# What makes an antibody a better predicted binder of a bacterial DUF2188 protein?

The target is a DUF2188 domain-containing protein from Bacteroidota.

Target sequence: MKNFHLVHDNGVYKLKKENAQRASKIIDTNKPEAIKVARDFIQNQGGGSLKIHKNGGGFQEERTYPRANDPKQSKG

Starting antibody, heavy and light variable chains, each numbered sequentially from its first residue: VH: QVQLQQSGPELVKPGVSVKISCKASGYTFSDYPMYWVKQRPGQGLEWIGWIDNDDGSAKYNEKFKGKATLTADTSSSTASMQLSSLTSEDSAVYFCARNPPKEKQYWGQGTSVTVSS VL: DIVLTQSPASLAVSLGQRATISCRASESLLENDYNFLNWYQQKPGQPPKLLIYRASKLASGIPARFSGSGSRTDFTLTINPVEADDVATYYCQQLLKSPTTFGSGTKLEIK

A model of the two together, with the target as the first chain:
Amino acid sequence: MKNFHLVHDNGVYKLKKENAQRASKIIDTNKPEAIKVARDFIQNQGGGSLKIHKNGGGFQEERTYPRANDPKQSKG
Amino acid sequence: QVQLQQSGPELVKPGVSVKISCKASGYTFSDYPMYWVKQRPGQGLEWIGWIDNDDGSAKYNEKFKGKATLTADTSSSTASMQLSSLTSEDSAVYFCARNPPKEKQYWGQGTSVTVSS
Amino acid sequence: DIVLTQSPASLAVSLGQRATISCRASESLLENDYNFLNWYQQKPGQPPKLLIYRASKLASGIPARFSGSGSRTDFTLTINPVEADDVATYYCQQLLKSPTTFGSGTKLEIK
Repeated sequence: MKNFHLVHDNGVYKLKKENAQRASKIIDTNKPEAIKVARDFIQNQGGGSLKIHKNGGGFQEERTYPRANDPKQSKG
Repeated sequence: QVQLQQSGPELVKPGVSVKISCKASGYTFSDYPMYWVKQRPGQGLEWIGWIDNDDGSAKYNEKFKGKATLTADTSSSTASMQLSSLTSEDSAVYFCARNPPKEKQYWGQGTSVTVSS
Repeated sequence: DIVLTQSPASLAVSLGQRATISCRASESLLENDYNFLNWYQQKPGQPPKLLIYRASKLASGIPARFSGSGSRTDFTLTINPVEADDVATYYCQQLLKSPTTFGSGTKLEIK
């Protein structure tokens, strides 16, 4: 299972794969919208978990997302 | 429409505390952090800290730890900053701001604090 | 703390001409192709107003005569053409590292 963290850093949210030094995605929205962007990213990566941090630091909650239904599969 | 309405000016003596309020309207208060900024007369801008208006977590500029305490009350859509043990160095205009970089920034009108002996 | 050095401290520009304001950071502000630098305009008695974010993106409602450029440590705000309404003090701000910090400001006047 792929594990990601959503952390807040000076006005942006960073989506980081667990143990990665660099963010997979920088998200410059409010937190509810940043969570939606992170969900979509994770689902398009084949699913996984998202550990959501409080904006000031520390664990808030964890969500698990299934893989996305791929609308770009072959057209008949 | 989004508004941040700050409490009125404060003229106080050294050593007391003041509480500055920032009442938000026109948007979902808990969805956005609230930033606090200090500006001394004729000088630049200093970031004090920000508070998450949903979970109450805050981050402070180390310079302001012990001076500023940030709180939020979701039921009244009001963020507040308490400044303690005031000195003349605390005389400034203080701003609250809602600041995700991609969306419109909104700032309160500023609250002037004057500490006089 | 990341120090932002603005230059010049003040400038006077004729109406219709170009104004250029520099901001230099003590360390790179680039992460994942994002430059964490904002530009603000502030008029006396008013709060700051965001002009540019991420070094080069025009904020909502800001005229296209404002633009930002640069990367890593060297950033420029350009106002072209300068209009009378542009008389103000301009600040850069870095948002890469806590504490987020501001430049000392550049005062723009019409000559």

Nothing here was tested in the laboratory: the structures are computed, and every effect on binding is a model's prediction.

## 1. Heavy-chain p.Tyr32Gln/p.Asp52Asn

What happens when two polar contacts are rebuilt with amide side chains? In the starting design, heavy-chain Tyr32, in CDR-H1, hydrogen-bonds to target Asn30 and packs against it. Heavy-chain Asp52, in CDR-H2, does the same with target Asn55. This trial makes both substitutions together.

The double variant is a poorer predicted binder, so the starting design remains the template. Gln32 makes only marginal contact with target Asn30, and Asn52 still packs on target Asn55 but without the hydrogen bond. Nearby, heavy-chain Asp31, Tyr35 and Ser57 also lose contacts. Glutamine lacks tyrosine's aromatic ring, which may be part of the reason, but the trial cannot divide the loss between the two positions.

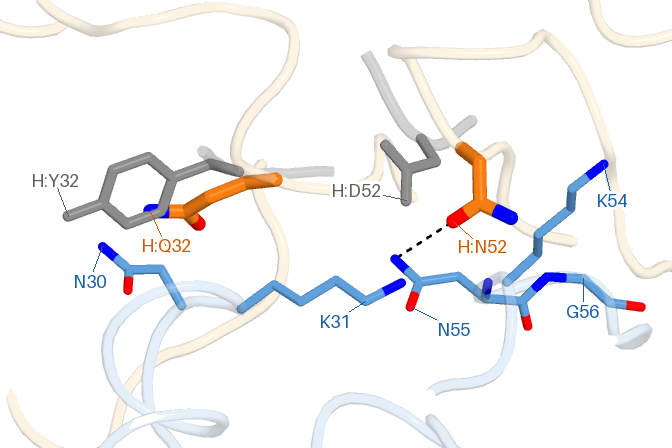
Close-up of heavy-chain p.Tyr32Gln/p.Asp52Asn, with target residues Asn30, Lys31, Lys54, Asn55 and Gly56. Dashes in these pictures mark polar contacts in a single prediction; only those that persist from model to model count as bonds in the text.

## 2. Heavy-chain p.Tyr32Ser/light-chain p.Arg54Lys

Can a small hydroxyl side chain stand in for tyrosine while one positive charge is swapped for another? Heavy-chain Tyr32 again starts with its hydrogen bond and packing on target Asn30. Light-chain Arg54, in CDR-L2, only grazes target Asp28. The substitutions are serine at the first position and lysine at the second.

This pair is predicted to impair binding, and the template is unchanged. Ser32 has no lasting contact with the target. Lys54 does form a salt bridge with target Asp28, and heavy-chain Asn99 gains packing on target Gly11, yet these additions do not rescue the prediction. Serine is probably too small to replace the tyrosine contact, although the lysine's own effect is not isolated.

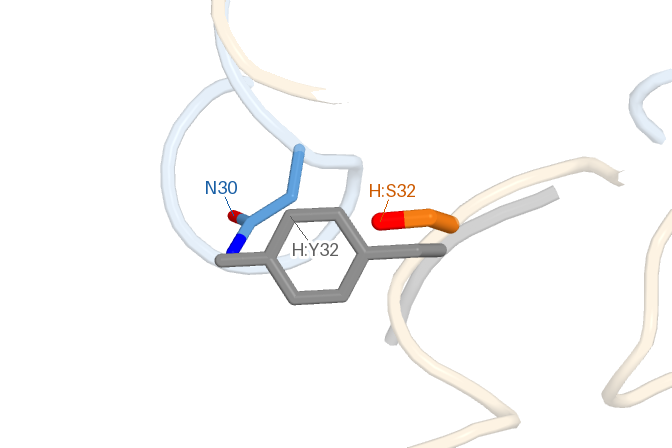
Close-up of heavy-chain p.Tyr32Ser, with target residue Asn30.

## 3. Heavy-chain p.Asn53Pro

Does a residue matter if it does not touch the target? Heavy-chain Asn53 lies in CDR-H2, between two aspartates, and makes no steady contact. Here it becomes proline.

Predicted affinity is higher, and p.Asn53Pro is carried forward in the new template. Pro53 does not contact the target either. Its neighbor, heavy-chain Asp55, gains a hydrogen bond to the backbone of target Asn55, while light-chain Leu95 loses its packing on target Asn10. These small exchanges do not explain the gain. The lesson is that a loop position can affect the prediction without being a contact itself.

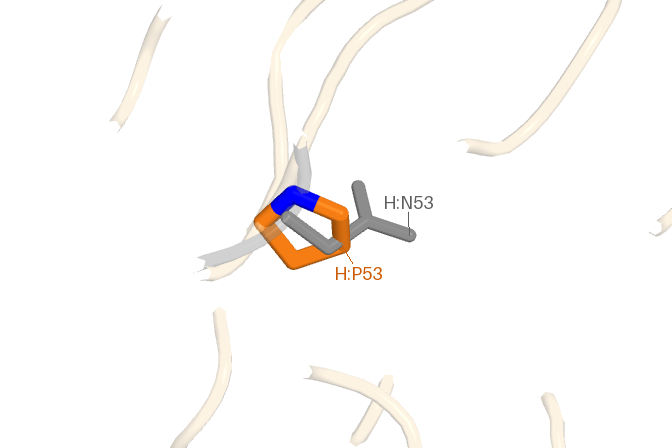
Close-up of heavy-chain p.Asn53Pro, where no target residue is close enough to be drawn.

## 4. Light-chain p.Thr100Val

What if a hydroxyl group near the interface gives way to a purely nonpolar side chain of similar size? Light-chain Thr100, in CDR-L3, has no steady target contact in the template. The substitution is valine.

The modelled interface deteriorates, and the template stays as it was. This happens even though Val100 now packs on target Asn10 and several heavy-chain residues gain contacts, including a hydrogen bond between Tyr35 and target His8. Light-chain Asn32 loses its packing on target Ile26. One possible reason is that nonpolar valine is a poor match for polar Asn10, but the contacts as a whole do not account for the result.

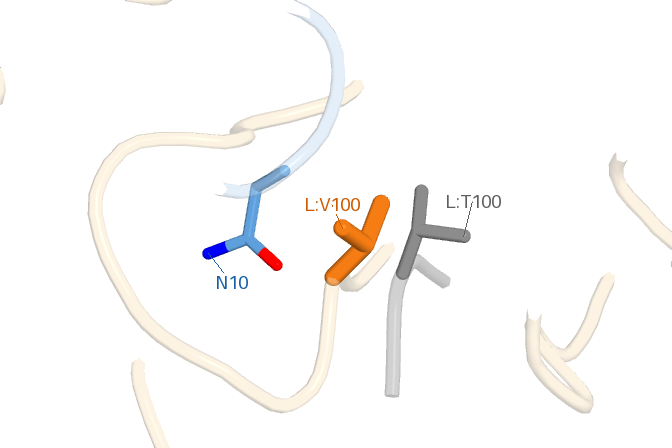
Close-up of light-chain p.Thr100Val, with target residue Asn10.

## 5. Heavy-chain p.Pro33Val

Is there something to be gained by filling space beside target His8? Heavy-chain Pro33, in CDR-H1, sits at the edge of target His8 and Asn55 and touches them only slightly. Valine replaces it.

Predicted affinity hardly moves, so this substitution is not carried forward. Val33 packs on target His8, and target Lys31 picks up salt bridges from heavy-chain Asp52 and Asp54. It also forms a backbone-to-backbone hydrogen bond with heavy-chain Asp31. Why such additions bring no predicted benefit is not clear from the contacts. A longer contact list is not necessarily a better interface.

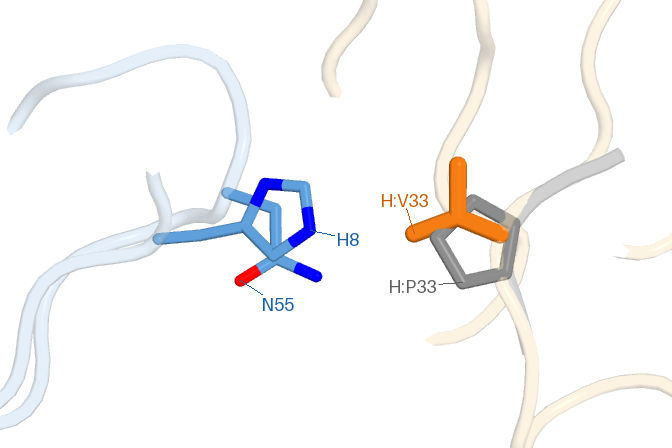
Close-up of heavy-chain p.Pro33Val, with target residues His8 and Asn55.

## 6. Light-chain p.Asn32Leu/p.Tyr34Val

How does the light chain fare if its CDR-L1 becomes more aliphatic? In the template, light-chain Asn32 hydrogen-bonds to the backbone of target Ala23 and packs on target Ile26. Light-chain Tyr34 also packs on Ile26. Leucine and valine take their places.

Computed binding goes down, and the template is retained. Leu32 spreads its packing across target Ala23, Ser24, Lys25 and Ile26, while Val34 still packs on Ile26. What disappears is the hydrogen bond to Ala23, which leucine's nonpolar side chain cannot make. That loss is a plausible reason, though the smaller residue at position 34 may contribute as well.

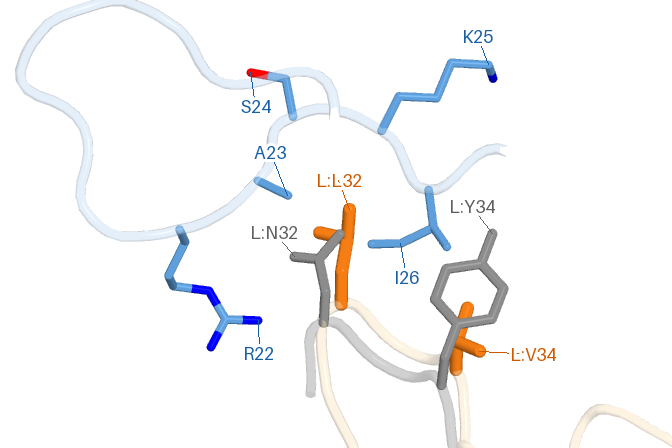
Close-up of light-chain p.Asn32Leu/p.Tyr34Val, with target residues Arg22, Ala23, Ser24, Lys25 and Ile26.

## 7. Heavy-chain p.Asp55Trp

Would a large aromatic surface serve better than a small negative charge near the target's lysines? Heavy-chain Asp55, in CDR-H2, packs on target Lys54 and hydrogen-bonds to the backbone of target Asn55. Tryptophan replaces it.

The variant is a poorer predicted binder, and Asp55 stays in the template. Trp55 packs on target Lys31 and Ile52 instead, giving up both original contacts. Heavy-chain Trp50 loses its packing on target Gly56, and heavy-chain Ser57 loses its hydrogen bond to that residue's backbone. The likely cost is the loss of a negative charge in a region containing positively charged Lys31 and Lys54.

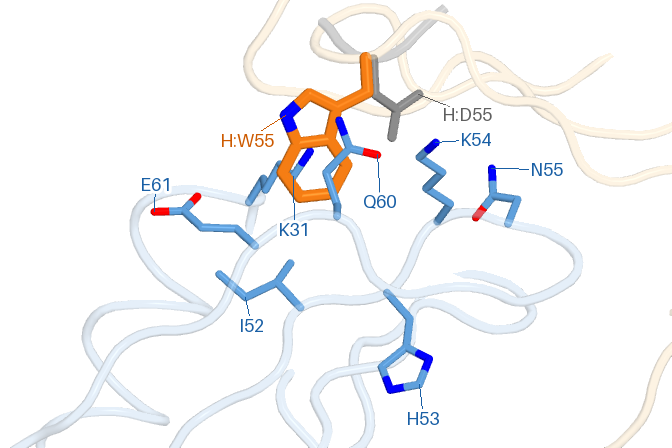
Close-up of heavy-chain p.Asp55Trp, with target residues Lys31, Ile52, His53, Lys54, Asn55, Gln60 and Glu61.

## 8. Light-chain p.Asn32Arg

If light-chain Asn32 is replaced by something much larger but still polar, does the site accept it? The asparagine again begins with its hydrogen bond to the backbone of target Ala23 and its packing on target Ile26. This time the substitution is arginine.

Predicted affinity is essentially level, and the template keeps asparagine. Arg32 reproduces both contacts. Because arginine's side chain is polar, it can hydrogen-bond as asparagine does, which probably explains why the change is tolerated. The added length and positive charge bring no predicted advantage.

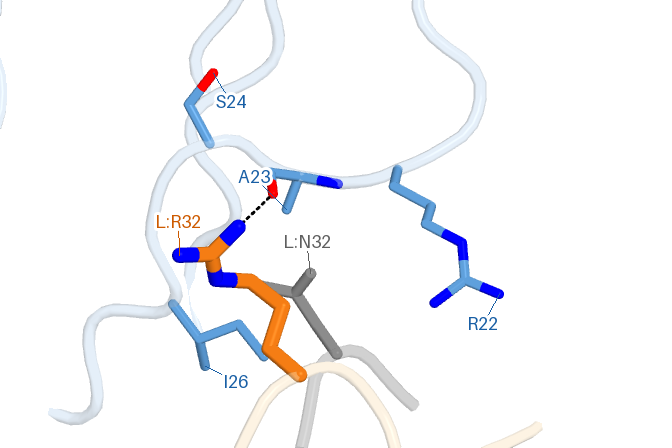
Close-up of light-chain p.Asn32Arg, with target residues Arg22, Ala23, Ser24 and Ile26.

## 9. Heavy-chain p.Ser57Asp/light-chain p.Leu95Lys

Can charge be added at two edges of the interface at once? Heavy-chain Ser57, in CDR-H2, hydrogen-bonds to the backbone of target Gly56. Light-chain Leu95, in CDR-L3, uses its own backbone to hydrogen-bond to target Asn10. The first becomes aspartate and the second lysine.

The pair leaves computed binding about where it was, so neither substitution is carried forward. Asp57 has only a slight contact with target Gly56, and Lys95 only slight ones with target Asn10 and Gly11. Heavy-chain Asp55 also loses its contacts with target Lys54 and Asn55. The contacts do not show why these losses leave the prediction level, and opposing effects of the two substitutions cannot be ruled out.

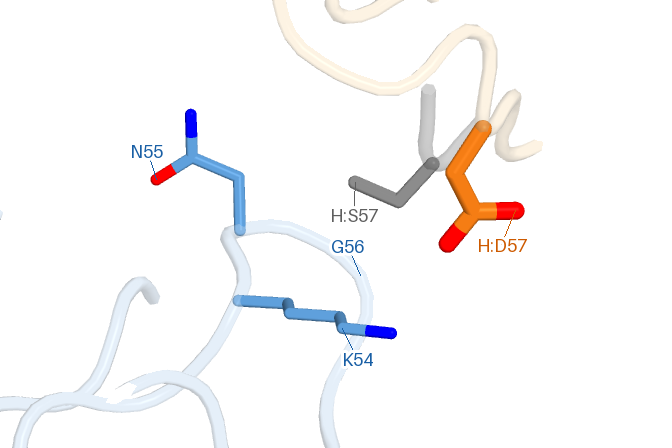
Close-up of heavy-chain p.Ser57Asp, with target residues Lys54, Asn55 and Gly56.

## 10. Heavy-chain p.Glu103Met

What does an idle charged residue in CDR-H3 do for the interface, and what might a nonpolar one do? Heavy-chain Glu103 has no steady contact with the target. Methionine replaces it.

The modelled interface improves, and p.Glu103Met joins p.Asn53Pro in the template. Met103 packs on target Thr29 and Asn30, and heavy-chain Lys102 gains a salt bridge with target Asp28. The long, nonpolar methionine probably helps by adding packing where glutamate offered none.

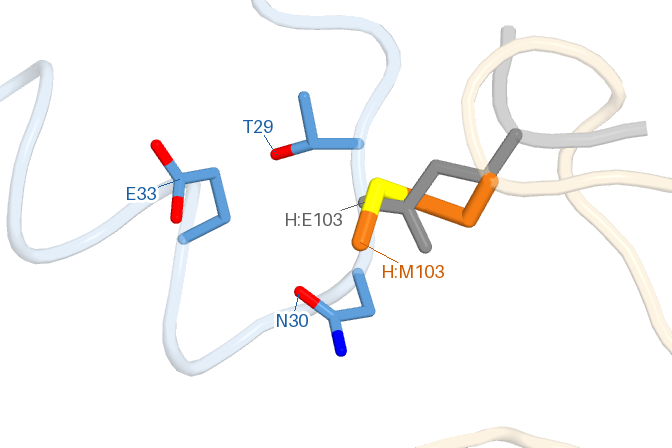
Close-up of heavy-chain p.Glu103Met, with target residues Thr29, Asn30 and Glu33.

## 11. Light-chain p.Asn32Leu

What does leucine do at light-chain position 32 when nothing else changes? Asn32 still hydrogen-bonds to the backbone of target Ala23 and packs on target Ile26. Only this residue is substituted.

Predicted affinity is lower, and the template keeps Asn32. Leu32 packs on target Ala23, Lys25 and Ile26, but the hydrogen bond is gone. Two salt bridges to target Asp28, from heavy-chain Lys102 and light-chain Arg54, disappear too. With the substitution isolated, the inference is firmer: extra nonpolar packing does not make up for losing a polar side chain here.

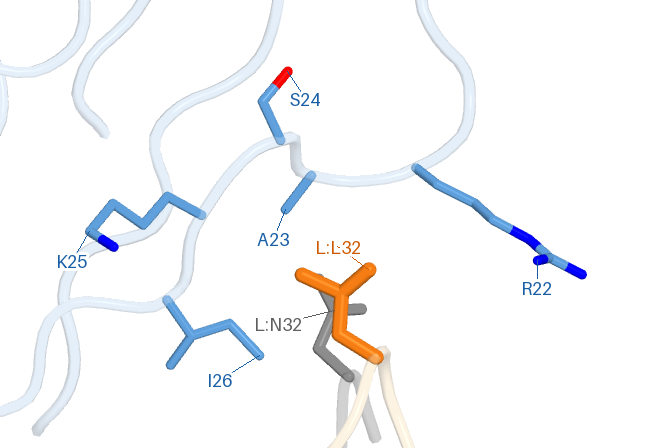
Close-up of light-chain p.Asn32Leu, with target residues Arg22, Ala23, Ser24, Lys25 and Ile26.

## 12. Heavy-chain p.Pro100Tyr

Is there room for a bigger, aromatic residue at the start of CDR-H3? Heavy-chain Pro100 packs on target Asp28 and Thr29. The substitution is tyrosine.

The result is a far poorer predicted binder, and Pro100 remains. Tyr100 turns to target Gly11, packing on it and hydrogen-bonding to its backbone, while the contacts with Asp28 and Thr29 are lost. Tyrosine's much greater size may be hard to accommodate here, though the contacts alone do not explain so large a fall.

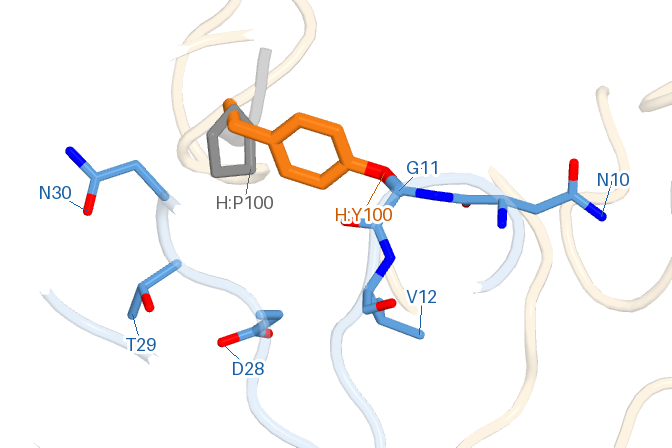
Close-up of heavy-chain p.Pro100Tyr, with target residues Asn10, Gly11, Val12, Asp28, Thr29 and Asn30.

## 13. Heavy-chain p.Asp52Leu

Does heavy-chain position 52 need its charge, or only a side chain that fills the space? Asp52 hydrogen-bonds to target Asn55 and packs on it. Leucine is similar in breadth but nonpolar.

This substitution is predicted to impair binding, so Asp52 stays. Leu52 packs on target His8 and Asn55 but has no hydrogen bond. Heavy-chain Asp55 and Ser57 each lose a hydrogen bond to the target's backbone, while heavy-chain Tyr35 gains one to Gly11. Losing a charged, hydrogen-bonding group next to polar Asn55 is the probable cost.

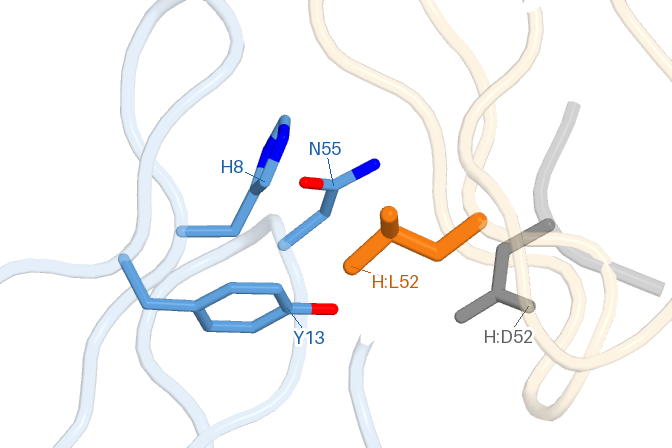
Close-up of heavy-chain p.Asp52Leu, with target residues His8, Tyr13 and Asn55.

## 14. Heavy-chain p.Pro101Val/light-chain p.Asn32Leu

What if the leucine at light-chain position 32 is paired with a change in CDR-H3? In the template, heavy-chain Pro101 has no steady target contact, while light-chain Asn32 has its usual hydrogen bond to the backbone of target Ala23 and packing on target Ile26. Valine and leucine are introduced together.

Computed binding goes down sharply, and the template is unchanged. Val101 packs on target Thr29 and Asn30, but Met103 loses its packing on those same residues and heavy-chain Pro100 loses Thr29. Leu32 again lacks the hydrogen bond. Since leucine alone gives a smaller predicted loss, the valine probably adds to the harm, perhaps by displacing Met103, although it is never tried by itself.

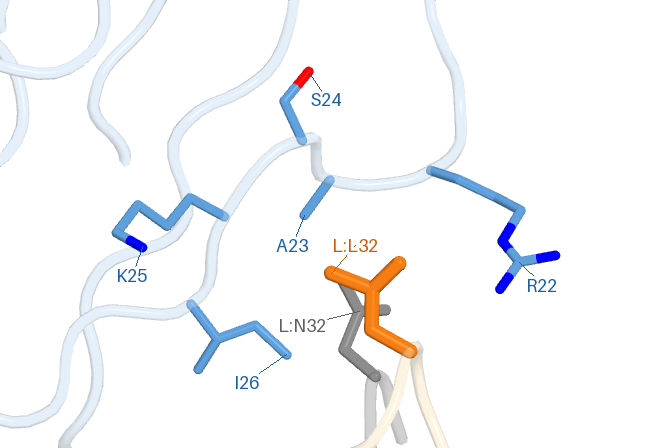
Close-up of light-chain p.Asn32Leu, with target residues Arg22, Ala23, Ser24, Lys25 and Ile26.

## 15. Heavy-chain p.Asp31Gly

How much depends on the side chain at heavy-chain position 31? Asp31, in CDR-H1, packs on target Pro32. Glycine removes that side chain altogether.

Predicted affinity is far lower, and the template keeps Asp31. Gly31 has no steady contact, and the whole antibody settles differently on the target. Heavy-chain Tyr32 loses both its hydrogen bond and its packing on target Asn30, while light-chain Leu95 regains contact with target Asn10. The likeliest reason is simply that glycine has no side chain with which to pack on Pro32.

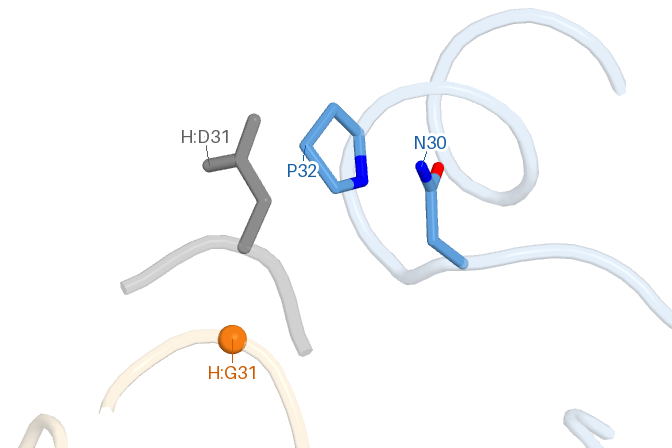
Close-up of heavy-chain p.Asp31Gly, with target residues Asn30 and Pro32.

## 16. Heavy-chain p.Tyr32Asp

Can an acidic side chain do the work of heavy-chain Tyr32? The tyrosine hydrogen-bonds to target Asn30 and packs on it. Aspartate is the only substitution in this trial.

The variant is a much poorer predicted binder, and Tyr32 is retained. The model cannot place the altered antibody on the target dependably, so there are no new contacts to interpret. Aspartate can hydrogen-bond but is small and has no aromatic ring, which suggests that the polar contact alone is not enough at this position.

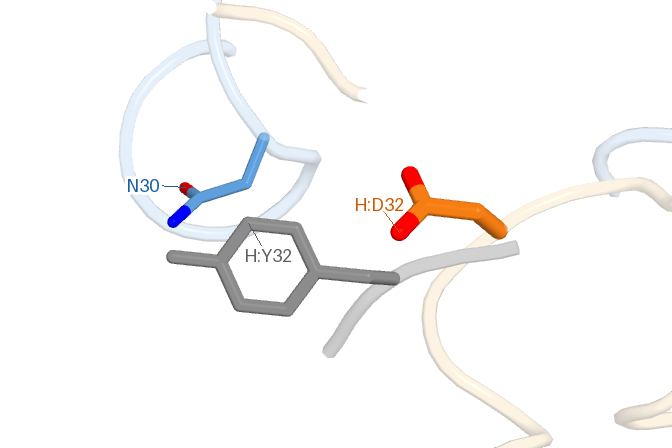
Close-up of heavy-chain p.Tyr32Asp, with target residue Asn30.

## 17. Heavy-chain p.Asp31Tyr/p.Pro33His

What if the residues on either side of heavy-chain Tyr32 both become larger rings? Asp31 packs on target Pro32, and Pro33 barely reaches target Asn55. Tyrosine and histidine replace them.

The pair is a better predicted binder, and both substitutions enter the template. Tyr31 packs on target Asn30 and Pro32, and its backbone hydrogen-bonds with that of target Lys31. His33 packs on target His8 and hydrogen-bonds with His8 and Asn55. Heavy-chain Trp50 gains contacts with His8, Asp9 and Asn10, while Asp52 gives up its contacts with Asn55. Larger aromatic side chains, one of them also polar, probably suit this mixed surface, but the trial does not show which substitution matters more.

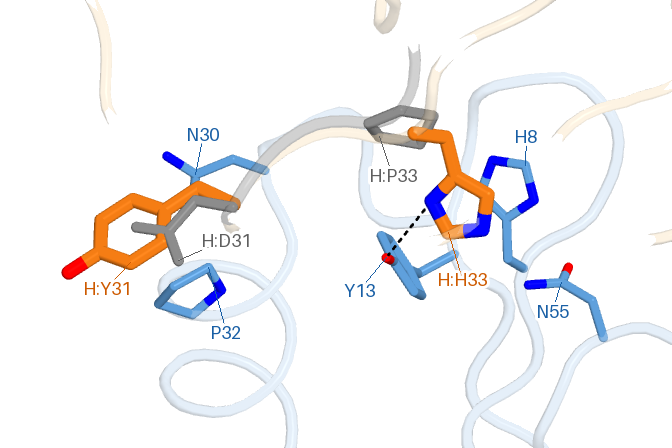
Close-up of heavy-chain p.Asp31Tyr/p.Pro33His, with target residues His8, Tyr13, Asn30, Pro32 and Asn55.

## Which design comes out best, and what does this target want?

The best design carries heavy-chain p.Asp31Tyr/p.Pro33His/p.Asn53Pro/p.Glu103Met and is predicted to bind far better than the starting antibody.

Final antibody, heavy and light variable chains: VH: QVQLQQSGPELVKPGVSVKISCKASGYTFSYYHMYWVKQRPGQGLEWIGWIDPDDGSAKYNEKFKGKATLTADTSSSTASMQLSSLTSEDSAVYFCARNPPKMKQYWGQGTSVTVSS VL: DIVLTQSPASLAVSLGQRATISCRASESLLENDYNFLNWYQQKPGQPPKLLIYRASKLASGIPARFSGSGSRTDFTLTINPVEADDVATYYCQQLLKSPTTFGSGTKLEIK

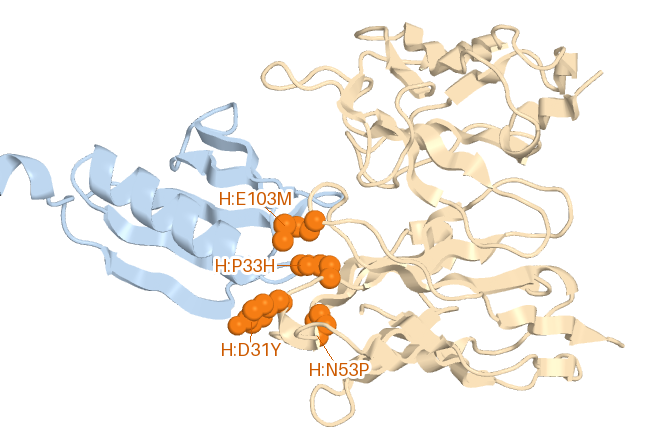
The whole final complex, with the target pale blue, the antibody pale orange and the side chains that differ from the start as orange spheres.

The predictions favor an aromatic CDR-H1. Heavy-chain Tyr32 is the clearest requirement: aspartate alone is strongly unfavorable, and glutamine and serine sit in losing pairs. Position 31 needs a side chain that can pack on target Pro32, so glycine is best avoided. Tyrosine there and histidine at 33 are favored together, while valine at 33 is merely neutral.

In CDR-H2, acidic residues suit the neighborhood of target Lys31. In the final model, heavy-chain Asp52, Asp54 and Asp55 all form salt bridges with it. Leucine at 52 and tryptophan at 55 are both unfavorable. Proline at 53 is favored for reasons the contacts do not reveal.

In CDR-H3, the predictions favor nonpolar methionine at 103 and compact proline at 100, where tyrosine is strongly disfavored. Valine at 101 is suspect but was not isolated.

On the light chain, position 32 calls for a polar side chain that can reach the backbone of target Ala23: asparagine and arginine serve about equally, whereas leucine does not. Threonine at 100 is preferred to valine. Light-chain Tyr34 and Phe36 pack on target Ile26, and Glu31 pairs with target Lys14. These look sensible to keep, but no trial tests any of them alone.

Above all, the predictions warn against trading a well-placed polar contact for extra nonpolar packing.